A nanobody against a Bathyarchaeota RNA-binding protein

The surface this nanobody covers runs along an acidic helix, through a short serine-rich loop and onto a strand bearing hydrophobic side chains. It belongs to an RNA-binding protein, or possibly one domain of it, from unclassified Candidatus Bathyarchaeota. Every structure here is computed, and every verdict on binding comes from a prediction about the interface, not a measurement.

Target: MAGEKPTVWIGKSGAAASTMNEIKRQLKAQGRVKIRVLRSALHERDMDEIASQVAEETSSSIIEVRGHTFILHKPKEPKKGL

Starting binder: QVQLQESGGGLVQAGGSLRLSCATSTHLIRFYTMAWFRQAPGKEREFVAVLGPLDRRTDYANSVKNRFTISRDNAKNTVYLQMNSLKPEDTAVYYCAAGDLTANRYLPESYYNWGQGTQVTVSS

Structure prediction before any mutation:
């Protein structure tokens, strides 16, 4: 757990469309994504607000909030033939 | 899997008050849609109250508006239902439910985690 590194960063522009698309791509491919929120994103919104918004927009669950990172989880789709 | 356990039910006179508690096993309860449902004998489980993530988008069944209040204490990982001005028709088993992200928060089928229920009995 301590060794898992973020693969997406949210900065001063918040979660832009390209960032949201990358999050969705990793959730579909891996079932989870670790996201780092840069200090510049935290001026008007806190970690909870950002994490909750991203989870809603990606239809995923928050499974960890630690410092300025959070982890989303979404069950991976079954392969063809179920 | 989030575990839920209700408590605080009992026998109370009409016009009285009770506060139900729903203890949860997660420190992340602030991100869940939390709801109360109830079921009287011979009836289907019916919606009572819902509280969205970060305490947003709260709603109530018409039959309990202005009498019941749902709330959450994130430090205690607990959800509450404050029930005031109780009536005999409020008699039921009350269930706490947790959902992650559901568009239809009024249907029991939208919730994955349920407590075992607590009995509330309101006498005349």

Numbering is sequential along each chain, with no antibody scheme. In the starting model, the binder's CDR1 rests Leu28 on target Ile63, pairs Arg30 with Asp48, and sets Phe31 between helix and strand. In CDR2, Leu54 lies on the helix, while Arg56 and Arg57 form salt bridges to target Glu49 and Glu56. In CDR3, Asp100 hydrogen-bonds to target Ser61 and Leu101 touches Glu56. Substitutions always refer to the binder, and each variant is built from and compared with the baseline, the best design so far.

Variant 1. What is your best estimate: does L54R/R57F strengthen, weaken or preserve binding? Prediction: Weakens it greatly, by this estimate. In the baseline, Leu54 packs against target Asp48, Glu49 and Ser52, and Arg57 pairs with Glu56. The variant yields no reliable pose. Arginine might seem suited to an acidic helix, but it replaces a compact hydrophobic group, while phenylalanine cannot form a salt bridge. Either could be responsible.

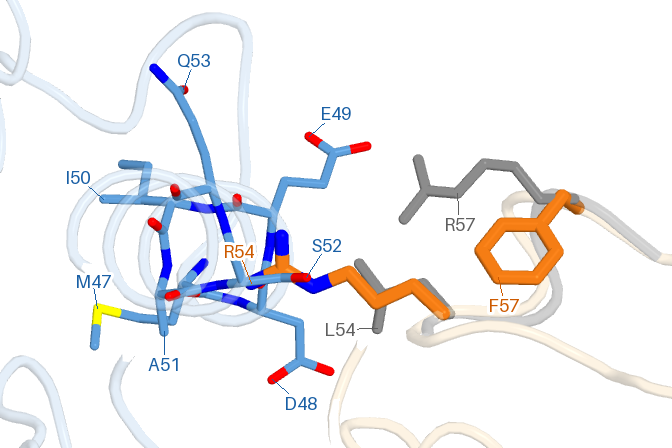
L54R/R57F laid onto the baseline pose near target Asp48, Glu49 and Ser52, with old side chains gray, new ones orange and target residues blue. Only one of the repeated predictions is pictured each time, with dashes for its possible hydrogen bonds; the text follows the consensus of the predictions, so the two can differ.

Variant 2. What does F31V/L101I do to binding? Prediction: It impairs binding severely. The Phe31 ring spans target Asp48, Ser52, Ile62 and Val65, and Leu101 leans on Glu56. The model cannot place the variant with confidence. Valine is probably too short to link helix and strand, although the change at 101 may contribute.

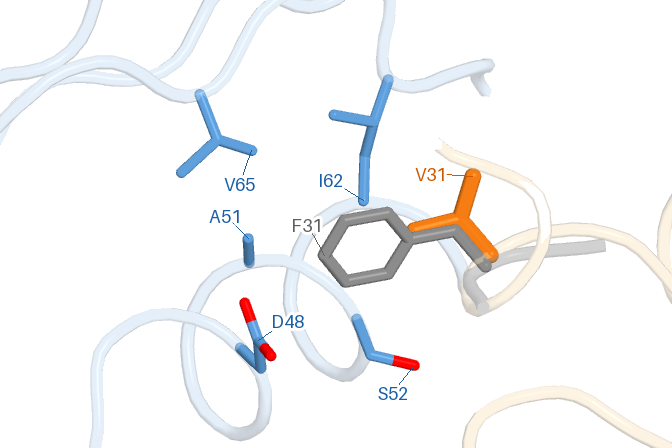
F31V laid onto the baseline pose, beside target Asp48, Ser52, Ile62 and Val65.

Variant 3. Would F31L/R57S/L101I tighten or loosen the grip on the target? Prediction: Loosen it. The binder adopts a different pose. Leu31 touches target Glu49 instead of the site the ring occupied, Ser57 hydrogen-bonds to Glu44 instead of pairing with Glu56, and Ile101 moves to Glu44 and Arg45. These new contacts apparently fail to repay the loss of the original ones.

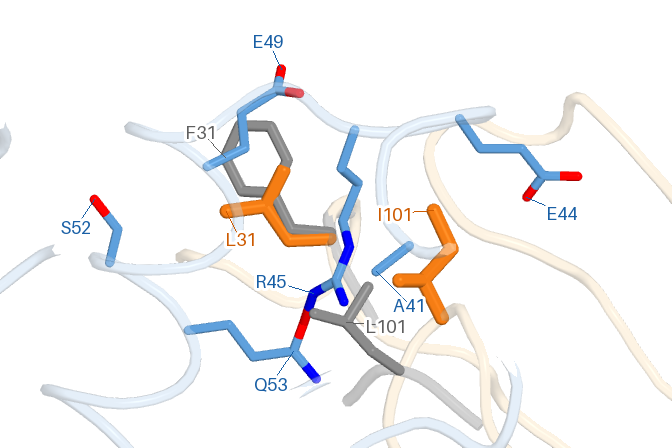
F31L and L101I, with the baseline binder laid onto the variant's pose, near target Glu44, Arg45 and Glu49.

Variant 4. Which binds more tightly, D55N/D100S/Y112D or the baseline? Prediction: The variant, which becomes the new baseline. Ser100 keeps the hydrogen bond that Asp100 made to target Ser61. Positions 55 and 112 have no lasting target contact before or after, and the salt bridge from binder Arg56 to Glu49 disappears. Neutral residues at 55 and 100 may sit more easily near an acidic surface, but the contacts do not explain the gain or single out one substitution.

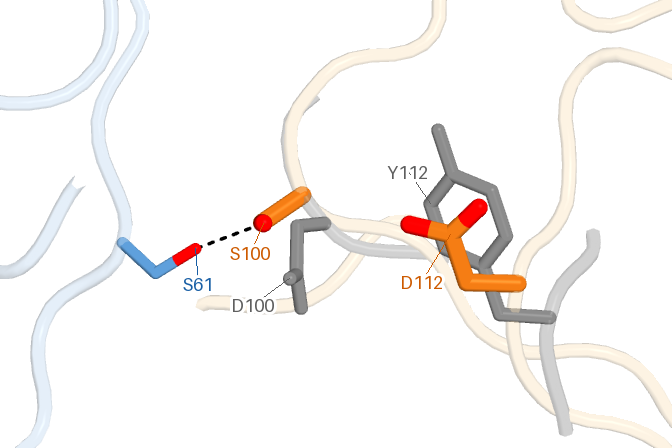
D100S and Y112D, with target Ser61.

Variant 5. Is L54S/S100D/L101I a stronger or a weaker binder than the baseline? Prediction: A much weaker one. The baseline has Leu54 on the helix, Ser100 bonded to target Ser61, and Leu101 now against Ser59 and Ser60. No dependable pose emerges for the variant. Aspartate at 100 was compatible with the starting pose, so suspicion falls more on serine's lack of packing surface at 54, or on isoleucine at 101.

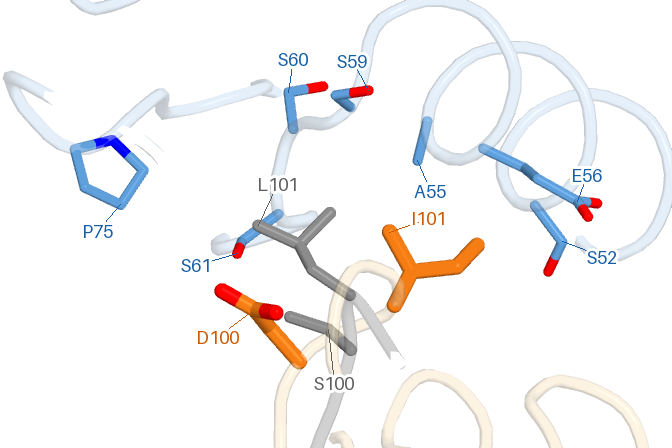
L101I and S100D, near target Glu56, Ser59, Ser60 and Ser61.

Variant 6. Would you estimate that L101V/T102V strengthens, weakens or preserves binding? Prediction: Strengthens it, and both substitutions are carried into the baseline. Val101 packs on target Ser59 and Ser60 just as leucine did, and neither threonine nor valine at 102 holds a steady contact. A shorter, less flexible side chain may suit the serine loop, or the pair may settle CDR3. With the contacts unchanged, both ideas remain inferences.

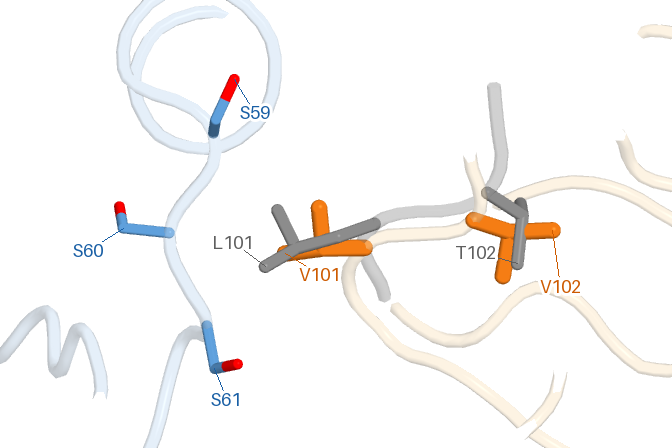
L101V/T102V beside target Ser59, Ser60 and Ser61.

Variant 7. How does F31N/L54T affect binding? Prediction: It impairs binding greatly. The pose changes, with Asn31 hydrogen-bonding to target Ser52 and the backbone of Ser60 and Ile62, and packing on Ser61 and Ile62. Thr54 leaves the helix for Ile62. New hydrogen bonds can look attractive, but they must compete with water, and here they seem a poor exchange for the packing of phenylalanine and leucine.

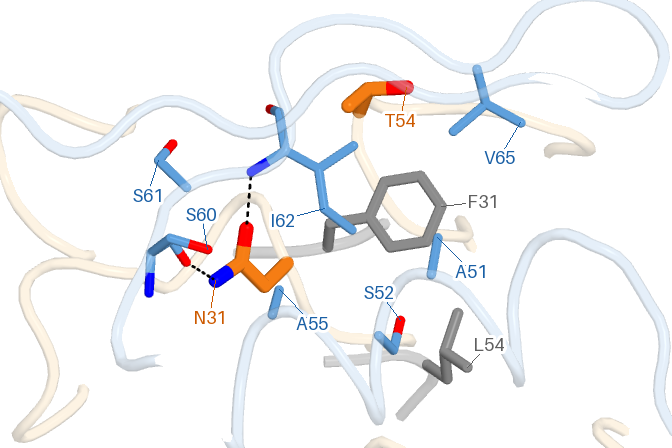
F31N/L54T among target Ser52, Ser60, Ser61 and Ile62.

Variant 8. Would T58I/A103G/E109S make the grip tighter or looser? Prediction: Neither, likely, so the baseline stays. Position 58 in CDR2 and positions 103 and 109 in CDR3 make no steady target contact with either set of side chains. Even removing a negative charge brings no evident benefit this far from the acidic helix.

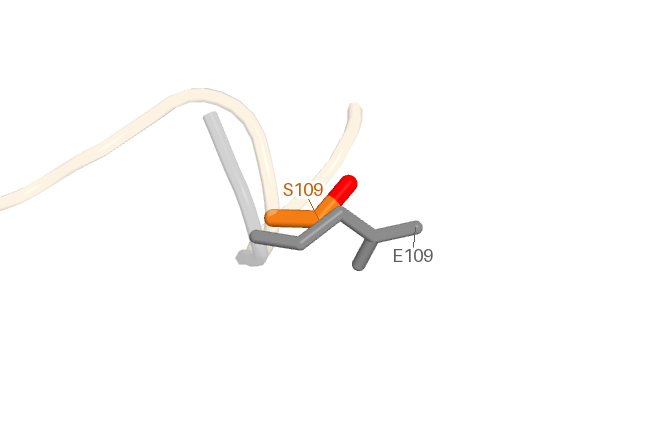
E109S, with no target residue close enough to be drawn.

Variant 9. Compare T33V/A103G/E109S with the baseline: which holds the target more tightly? Prediction: The baseline does. None of these positions steadily touches the target, before or after, yet the CDR3 contacts shift. Ser100 loses target Ser61, Val101 trades Ser59 for Glu56, and Val102 picks up Ser59. Because A103G and E109S were tolerated in variant 8, T33V in CDR1 is the likeliest cause. The threonine hydroxyl may help position CDR3 from within the binder.

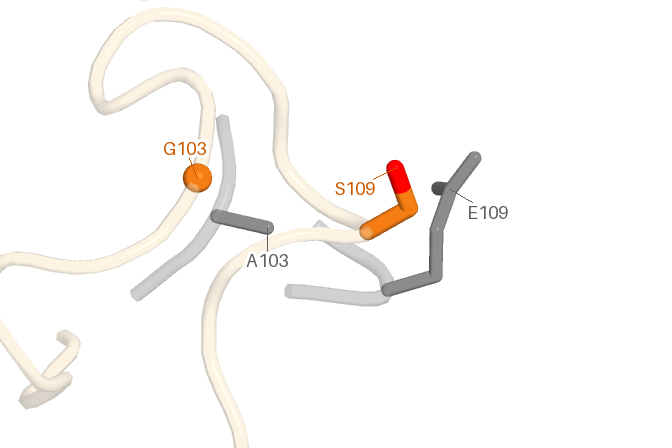
E109S and A103G, with no target residue near enough to show.

Variant 10. Which better describes R30H/L54Y, stronger than the baseline or weaker? Prediction: Far weaker. Arg30 both packs on and pairs with target Asp48, which Leu54 also touches, and without them the model finds no convincing pose. Histidine is shorter and mostly uncharged, and tyrosine may be too bulky for leucine's place. Their separate effects are unknown.

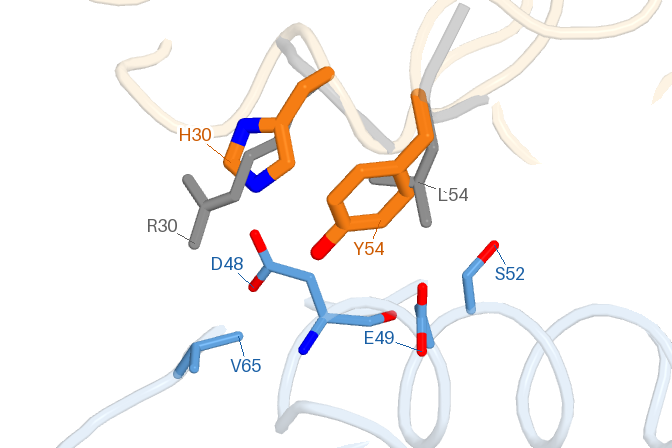
L54Y and R30H laid onto the baseline pose, near target Asp48, Glu49, Ser52 and Val65.

Variant 11. By your estimate, does T58I/G99A strengthen, weaken or preserve binding? Prediction: Preserves it, more or less, and the baseline is kept. Neither position has a persistent target contact in either design. Although Gly99 directly precedes the binder's Ser100, CDR3 appears to have room for an added methyl group there.

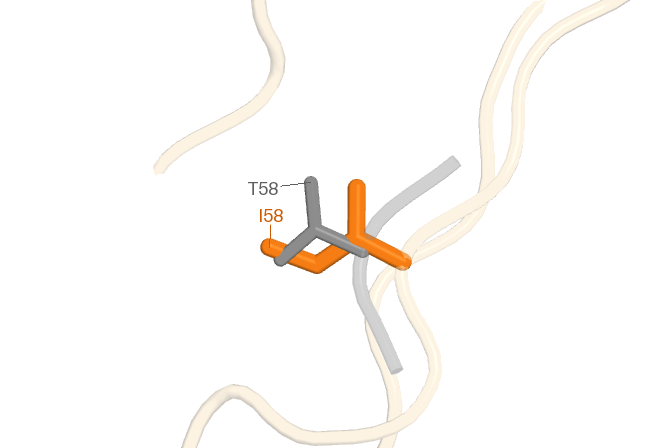
T58I, with no target residue within drawing distance.

Variant 12. What effect does T58I/E109S have on binding? Prediction: It leaves binding about unchanged and is not carried forward. Old and new side chains alike lack steady contact with the target. Since this is variant 8 without A103G, that substitution also appears to matter little.

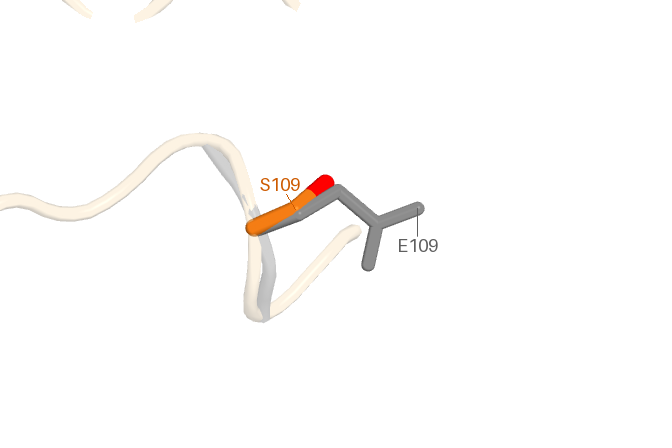
E109S, without any target residue close enough to appear.

Variant 13. Would the conservative pair L54V/R57K tighten or loosen the hold? Prediction: Loosen it. Lys57 retains the salt bridge to target Glu56, whereas Val54 keeps Asp48 but loses Glu49 and Ser52. The lost reach at 54 is the more evident explanation, though lysine may also be an imperfect stand-in for arginine.

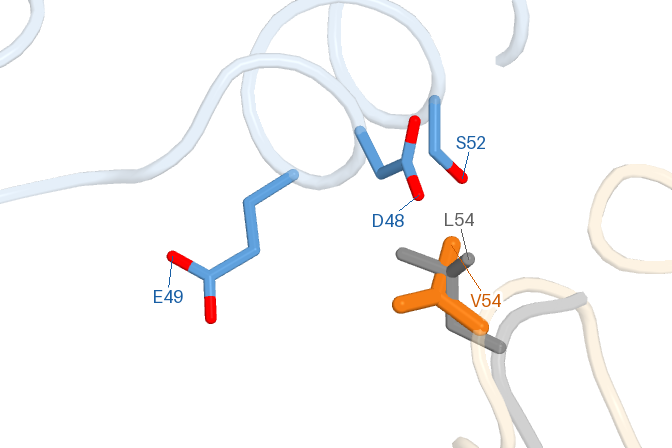
L54V facing target Asp48, Glu49 and Ser52.

Variant 14. Between L54W/R57S and the baseline, which is the tighter binder? Prediction: The baseline, by a wide margin. Trp54 packs on target Asp48 and Glu49 and hydrogen-bonds to the Asp48 backbone, but lacks leucine's contact with Ser52. Ser57 gives up the Glu56 salt bridge and finds no steady replacement. Binder Leu28 gains target Val65, yet the additions seem unable to offset what is lost along the helix.

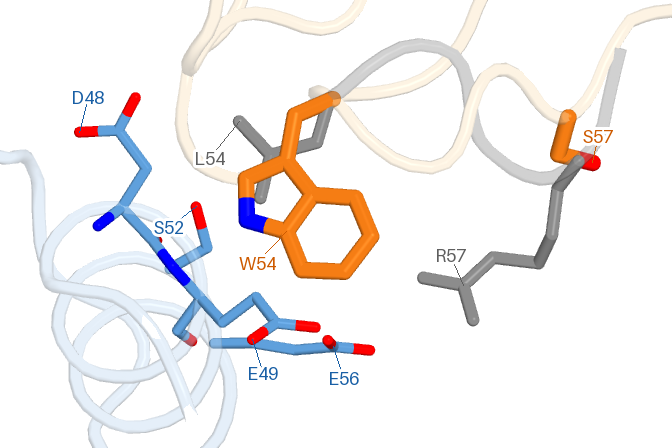
L54W/R57S with target Asp48, Glu49, Ser52 and Glu56.

Variant 15. Is L28V/L54I/V101L better described as stronger or weaker than the baseline? Prediction: Much weaker. Val28 extends its packing from target Ile63 to Ile62 and Glu64, binder Phe31 gains Ala51, and Leu101 meets the same serines as valine did. Ile54, however, keeps only Glu49. Isoleucine matches leucine in size but branches nearer the backbone, so shape may matter at 54. Reversing L101V could also carry a cost.

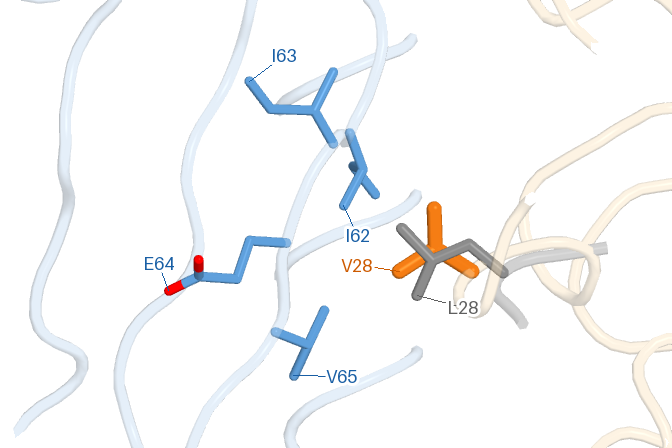
L28V against target Ile62, Ile63, Glu64 and Val65.

Variant 16. What does L28K/F31A/S100D do to the binding? Prediction: It impairs binding severely. In the baseline, Leu28 rests on target Ile63, Phe31 links helix and strand, and Ser100 bonds to and packs on Ser61. The variant has no trustworthy pose. Placing a charge by the hydrophobic strand, removing the ring and restoring an acid could each do harm.

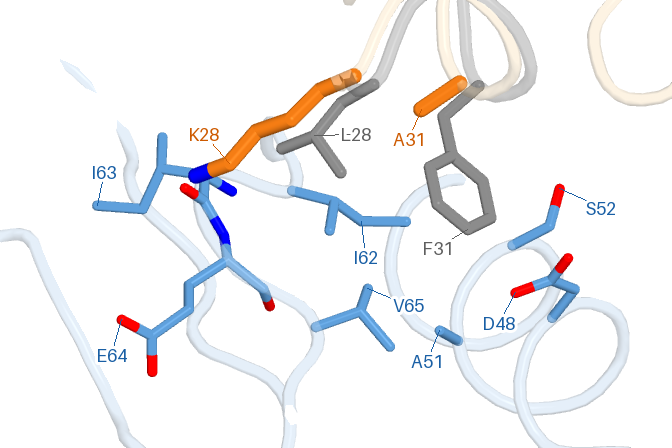
F31A and L28K laid onto the baseline pose, near target Asp48, Ser52, Ile62, Ile63 and Val65.

The best design overall is variant 6, which carries D55N/D100S/L101V/T102V/Y112D. It is predicted to bind far better than the starting binder, with a confidently modelled interface.

Final binder: QVQLQESGGGLVQAGGSLRLSCATSTHLIRFYTMAWFRQAPGKEREFVAVLGPLNRRTDYANSVKNRFTISRDNAKNTVYLQMNSLKPEDTAVYYCAAGSVVANRYLPESYDNWGQGTQVTVSS

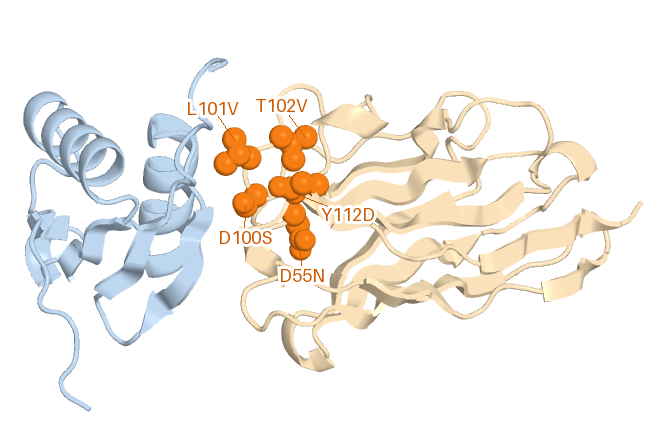
The final complex, target pale blue and binder pale orange, with side chains that differ from the start as orange spheres.

What does this target want from a binder? The predictions favor an aromatic ring at 31, phenylalanine here, linking target Asp48 and Ser52 to Ile62 and Val65, and leucine at 54, lying across Asp48, Glu49 and Ser52. Every variant that replaces either is predicted to bind worse, though always with other substitutions present. They also favor positive side chains at 30 and 57, arginines in the best design, for target Asp48 and Glu56, and leucine at 28 on Ile63. At the serine loop, the preferred combination has a small, neutral hydrogen-bonding residue at 100 and a compact hydrophobic one at 101, backed by Val102.

The salt bridge from binder Arg56 appears dispensable, and positions 58, 99, 103 and 109 tolerate the changes tried. The predictions argue against shrinking Phe31, reshaping Leu54, or giving up that packing or the flanking salt bridges for new hydrogen bonds. They also suggest keeping Thr33, since a residue with no steady target contact may still support those that have one.